The target is a response regulator receiver protein from Burkholderiaceae.

Target sequence: MKSKRSPATIAVVDDDESIRMAISNLLRSANWHAIVYESANHLLVDASRSQPNLVIADIHMPGMDGFALLESIKLWQRPSPVIFITAYATQQLFEKAQASRAAGFFSKPVDGVRLLALIGEILQT

Starting minibinder: SLLEKFRKAIRLLADPARKGYPARDVRALVEVKRGILRQRASELSPEERREVEEMLREVEEAL

Structure prediction before any mutation:
């Protein structure tokens, strides 16, 4: 009798409001719950109450960057997959993301079709 | 290992503290990690738990 139809919750972490809104609108159009955070700190504090099923995070943010966020998430009992986005996609940054076992890596502006496809693959929906 | 995951996460937390990230925010993140440590304590030896606690204390002392 357990419902398995609750939409997954996806956290979007970016200090740029226009990016948070664009990605959240895209996710909601695909019937996912989106929660936006302006910083990694806000996500990590809020996640003590409710962990998202997937995290989309900018790499370069004031304070805690995306890599530090990823390493903090790895401490969770059930670590959420992390997809990185960045305005400064270089081969070296991509290789660092792969070595850290990020679930995805996108340059800005984010290709919405490819982002949604990857999320669907990760969440098996 | 869980210990190595704590080491890596705490080292990366310490970098924002040294770059002027607000002390209040760093303290909140330290407390989040203490909560995780309590939840997962059985996966660590007492010595490993003490190491993690010491690393967290060191972050706080740097604030």

All structures and effects described here are predictions from a model, and none has been checked by experiment.

## Step 1: I36L

What does I36L, in the binder's second helix, do to the starting design?

It is expected to reduce affinity. I36 rests against target L75, and leucine keeps that contact while also reaching target W76, so the contacts do not explain the loss. The starting design remains the parent sequence, the best so far and the basis for the next comparison.

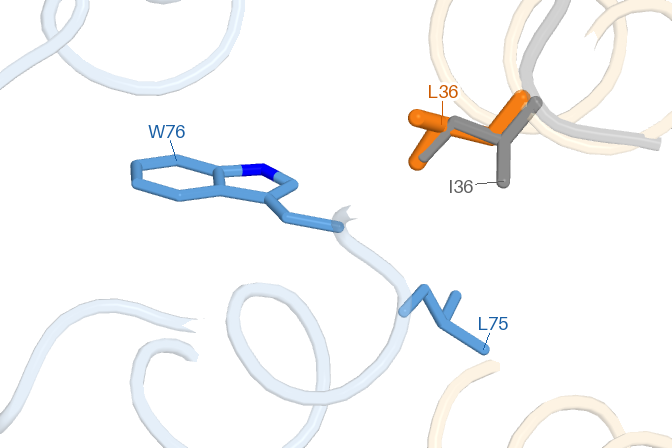
I36L, with the old side chain in gray, the new one in orange, and target L75 and W76 in blue. Throughout, dashed lines are the polar contacts of just the one model drawn; some don't hold up in repeat predictions, and the text doesn't count them.

## Step 2: R40I

How does the binder fare with R40I, a turn further along the same helix?

It is predicted to bind much more weakly, and the substitution is dropped. R40 hydrogen-bonds to the backbone of target L75 and lies against Q77. Isoleucine's side chain cannot donate a hydrogen bond, a plausible cause, although the variant cannot be placed reliably on the target.

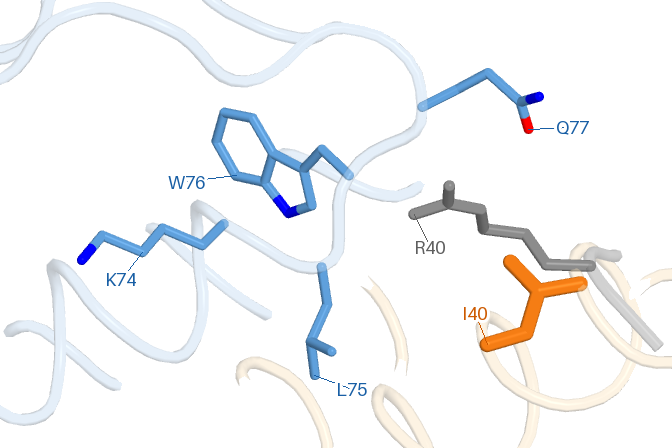
R40I laid onto the earlier design's pose, with target K74, L75, W76 and Q77.

## Step 3: F6N

What happens with F6N in the binder's first helix?

The result is a large predicted loss, so F6 stays. Its ring makes a hydrophobic contact with target L75, while the asparagine variant has no dependable bound model. A small polar amide is probably a poor cover for a leucine side chain.

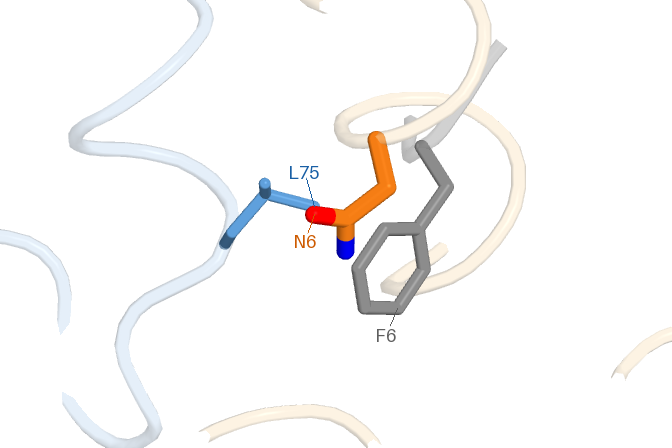
F6N superimposed on the earlier design's pose, beside target L75.

## Step 4: K8N

How does K8N, also in the first helix, compare with the parent sequence?

The calculation disfavors it, and K8 is retained. Lysine lies along target E71 and forms a salt bridge with it, whereas the shorter, neutral asparagine only grazes E71. Binder D25 also loses its contact with target N41. The missing charge pair is the likeliest cause.

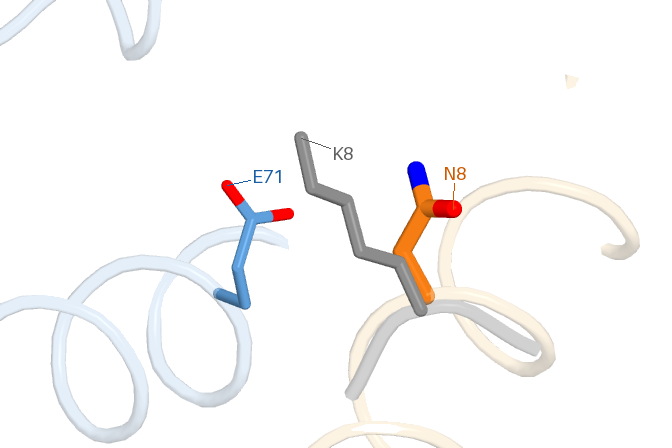
K8N and target E71.

## Step 5: L2I

What is the effect of L2I, near the binder's N-terminus?

It is expected to reduce affinity sharply and is not kept. L2 only brushes target L75, and isoleucine has no consistent target contact. So small a contact change does not account for so large a loss. Isoleucine's branching near the backbone may suit the first helix less well, but that is conjecture.

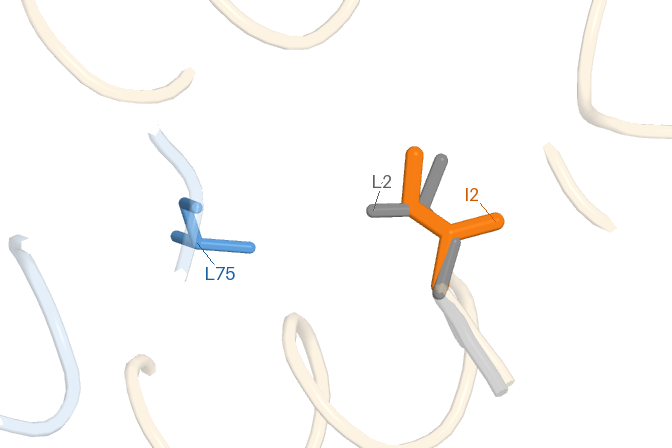
L2I and target L75.

## Step 6: A9I+K33H+R40D

What comes of changing the first and second helices together with A9I+K33H+R40D?

The combination is strongly disfavored by the calculation and is set aside. In the parent sequence, A9 sits against target E71 and L75, K33 hydrogen-bonds to target S72 and touches L75, and R40 bonds to the L75 backbone. The variant's placement is too uncertain to give new contacts. Isoleucine may crowd position 9, and aspartate cannot replace arginine as a donor, but no single substitution can be blamed.

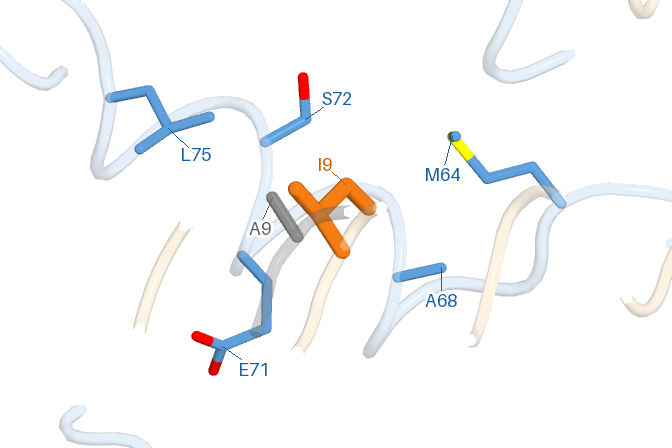
A9I with target M64, A68, E71, S72 and L75.

## Step 7: L12F

Does L12F, in the first helix, alter predicted binding?

Yes, the variant is predicted to bind far more weakly, and L12 stays. Both leucine and phenylalanine lie against target A68 and E71, so the contact partners offer no explanation. The larger, rigid ring may fit this helical surface less comfortably.

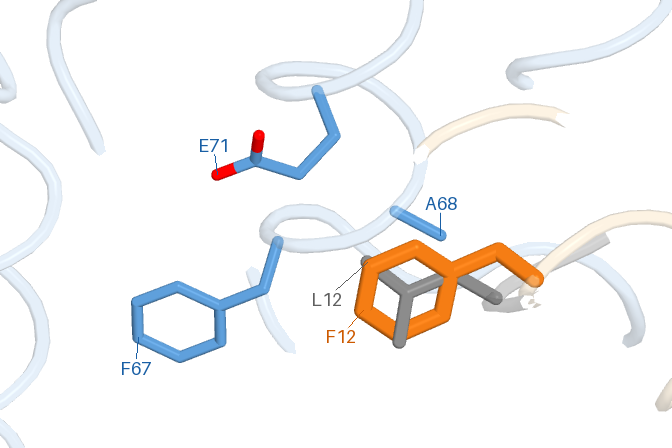
L12F with target F67, A68 and E71.

## Step 8: K33F+I36L+E58R

What comes of K33F+I36L+E58R, spanning the second and third helices?

This is a predicted gain, and all three substitutions enter the parent sequence. F33 gives up lysine's hydrogen bond to target S72 and instead rests against both S72 and L75. L36 adds target W76 to the existing L75 contact. Position 58, in the third helix, makes no lasting target contact as either residue.

Since I36L alone is disfavored, the gain presumably needs at least one of its companions. An aromatic ring beside the hydrophobic L75 is an appealing explanation, but K33F is never tried by itself.

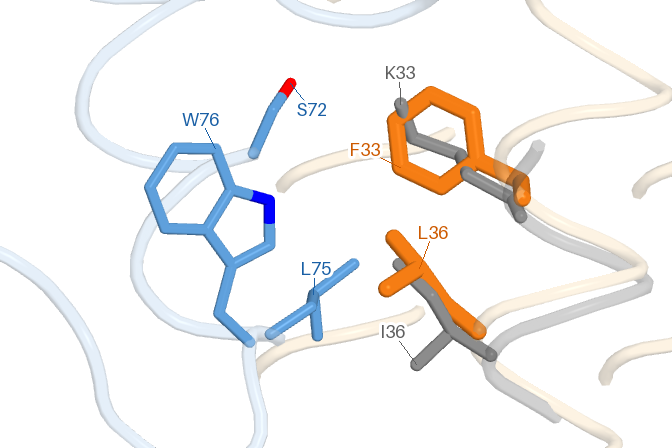
K33F+I36L with target S72, L75 and W76.

## Step 9: L12S

How does the new parent sequence respond to L12S in the first helix?

Affinity is expected to fall, so leucine is retained. Serine still meets target A68 but no longer covers E71. With both a larger ring and a small polar group disfavored, this position appears to suit a medium-sized aliphatic side chain.

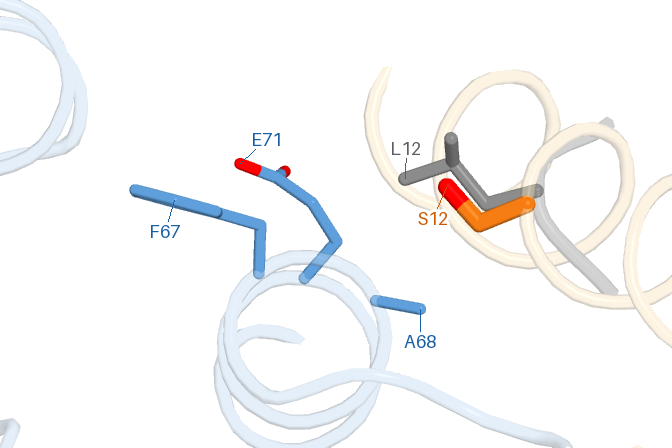
L12S with target F67, A68 and E71.

## Step 10: P16A

What does P16A do at the far end of the first helix?

It is expected to enhance affinity and is carried forward. In the parent sequence, P16 only skims G63 in a target loop. Alanine lightly touches both G63 and M64, while binder A9 loses its contact with target E71. These shifts hardly explain the gain, which may instead come from relieving proline's constraint on the helix backbone.

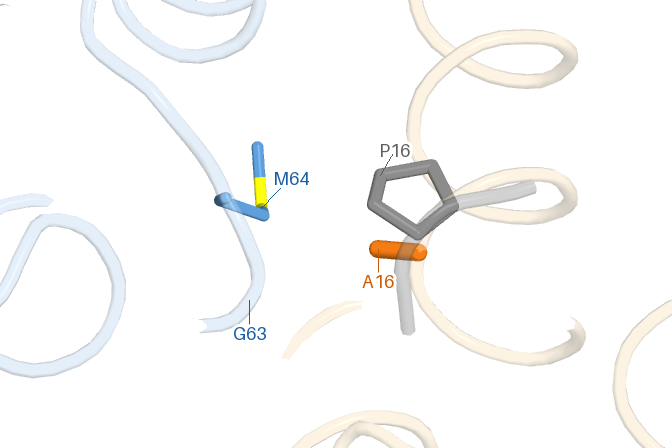
P16A with target G63 and M64.

## Step 11: R40N

Where does R40N, in the second helix, leave the binder?

It is predicted to bind more weakly, and R40 stays. Arginine now hydrogen-bonds to the backbone of target L75 and W76 and lies against Q77. Asparagine makes only glancing contact with L75 and Q77, and binder V32 loses a contact with target L44. Although asparagine can donate hydrogen bonds, it seems too short to make these. Together with R40I, this suggests a need for both reach and a donor group.

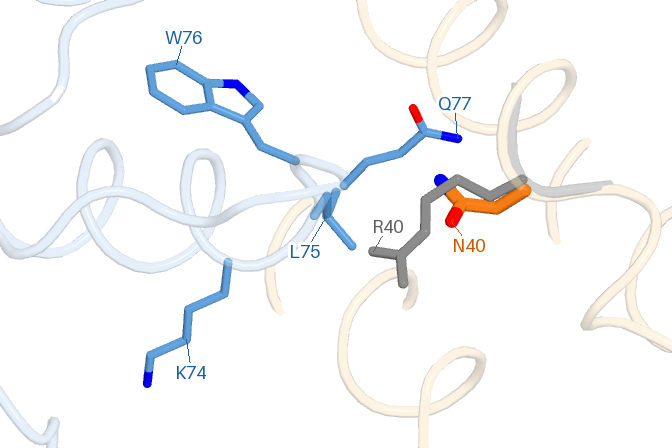
R40N with target K74, L75, W76 and Q77.

## Step 12: E43L

What follows from E43L, late in the second helix?

A predicted loss follows, leaving the parent sequence unchanged. E43 has only a faint contact with target Q77, and leucine has no persistent one, which says little about the cause. A hydrophobic group with no partner may be a poor trade for a charge at the interface's edge.

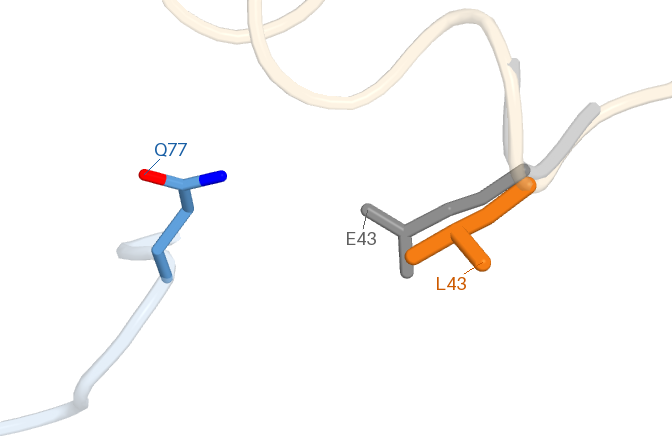
E43L and target Q77.

## Step 13: Y21M

How does Y21M fare in the loop between the binder's first two helices?

The variant is predicted to bind more tightly and becomes the parent sequence. Tyrosine lies against target G63, whereas methionine meets both G63 and M64. Its flexible, nonpolar chain may follow the target loop better than a rigid ring does. Binder V32 loses its contact with target L44 here too, so that contact seems dispensable.

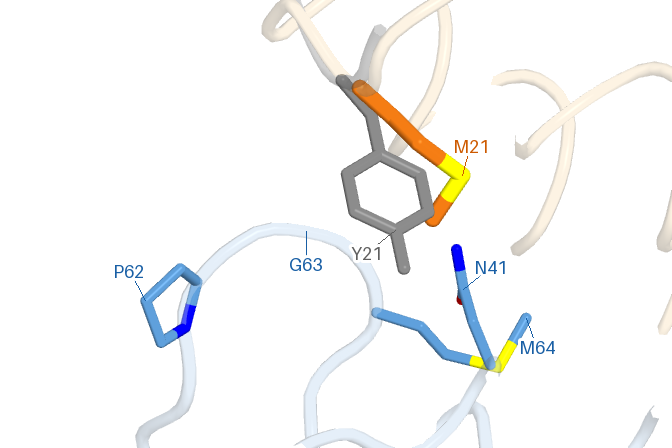
Y21M with target N41, P62, G63 and M64.

## Step 14: K8R

What is the effect of K8R in the first helix?

Predicted affinity is essentially unchanged, and the parent sequence keeps K8. Arginine preserves the salt bridge with target E71, though not lysine's close packing against it. Set beside K8N, this suggests that positive charge matters more here than the exact shape of the side chain.

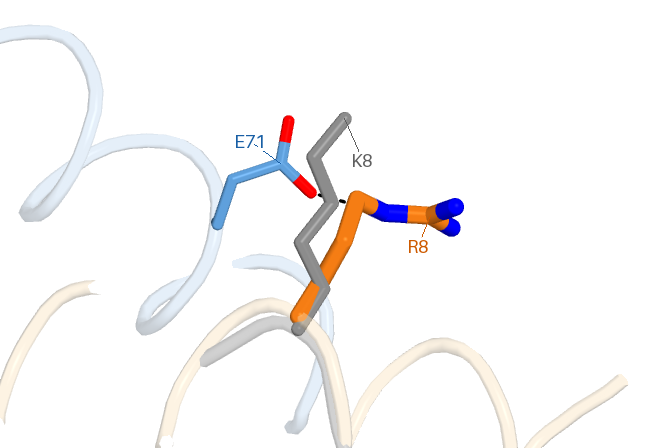
K8R and target E71.

## Step 15: A9G

What happens with A9G at the neighboring position?

It is disfavored by the calculation and is dropped. Alanine's methyl group touches target L75, while glycine holds no regular contact. Binder K5 comes to rest on L75, but binder F33 loses target S72. The missing methyl and glycine's low helix propensity could both contribute.

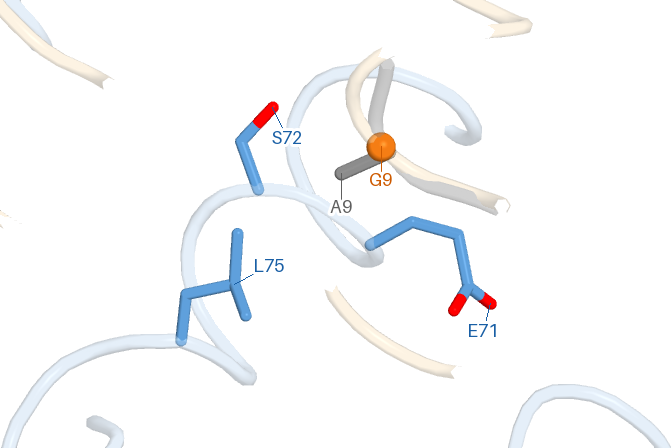
A9G with target E71, S72 and L75.

## Step 16: E4M+R24E+L36H

How does E4M+R24E+L36H, across the first two helices, compare with the parent sequence?

The calculation finds little difference, and none of the three is adopted. Binder positions 4 and 24 have no sustained target contact before or after. Histidine meets target L75 and W76 as leucine does, while binder M21 loses its contacts with target G63 and M64. Position 36 may tolerate a more polar ring, or opposing effects may cancel.

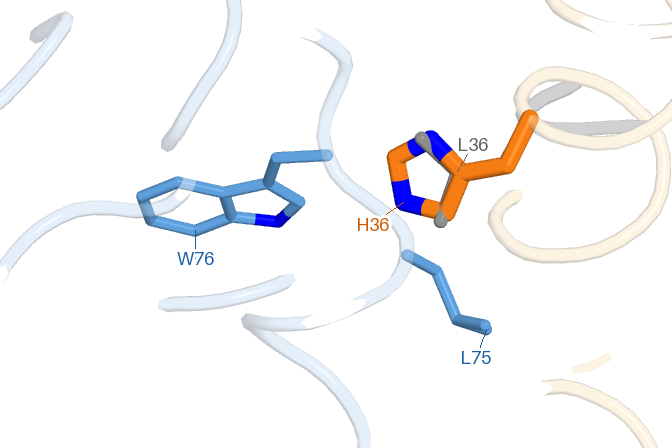
L36H with target L75 and W76.

## Step 17: V32L

What does V32L do in the middle of the second helix?

It is expected to reduce affinity, so V32 remains. Valine sits against target V45, whereas leucine contacts L44 instead. Both pairings are hydrophobic, which points to shape as the issue: the compact valine probably fits this part of the target helix better.

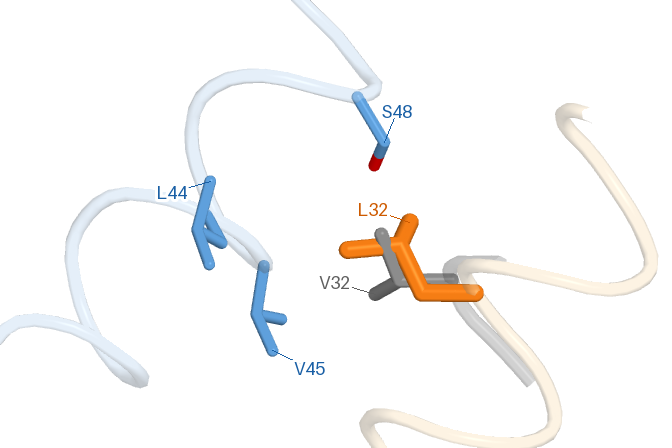
V32L with target L44, V45 and S48.

## Step 18: A28V

Does A28V, a turn earlier in that helix, alter predicted binding?

Not appreciably, and A28 is retained. Alanine and valine both just brush target V45, so the added bulk appears to bring neither useful packing nor a clash.

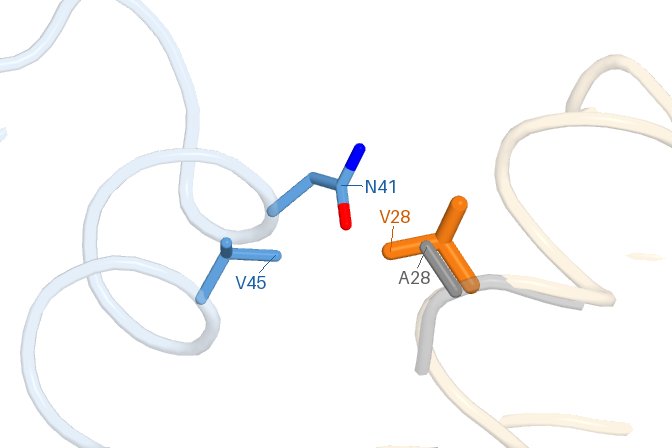
A28V with target N41 and V45.

## The resulting design

Which design comes out best overall?

It is the parent sequence from step 13, which carries P16A+Y21M+K33F+I36L+E58R. It is predicted to bind much more tightly than the starting design, and its interface is modelled with confidence.

Final sequence: SLLEKFRKAIRLLADAARKGMPARDVRALVEVFRGLLRQRASELSPEERREVEEMLRRVEEAL

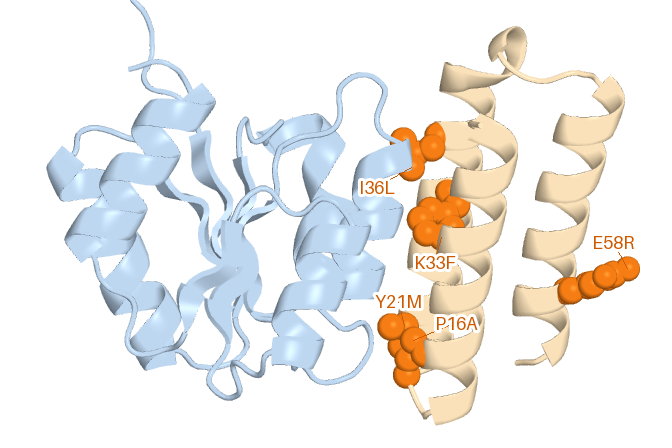
The whole final complex, with the target in pale blue, the binder in pale orange, and the side chains that differ from the start as orange spheres.

## What the target wants

What do the predictions favor in a binder for this site?

They favor nonpolar side chains around target L75, supplied by the binder's aromatic F6 and F33, small A9 and aliphatic L36. The support for F33 and L36 comes only from their combination with R58. Two polar anchors accompany this patch: a positive charge, lysine or arginine, at binder position 8 for target E71, and arginine at position 40 to reach the backbone of target L75 and W76.

Elsewhere they favor leucine at binder position 12 against target A68 and E71, valine at 32 against V45, methionine at 21 against G63 and M64, and alanine over proline at 16. Binder D25 and L29 also meet target N41, with L29 reaching L44, but neither is varied.

The predictions argue against asparagine at binder positions 6 and 8, shorter replacements for R40, glycine at 9, phenylalanine or serine at 12, and leucine at 32. Marginal positions call for care as well, since L2I and E43L both bring predicted losses although the original residues scarcely touch the target.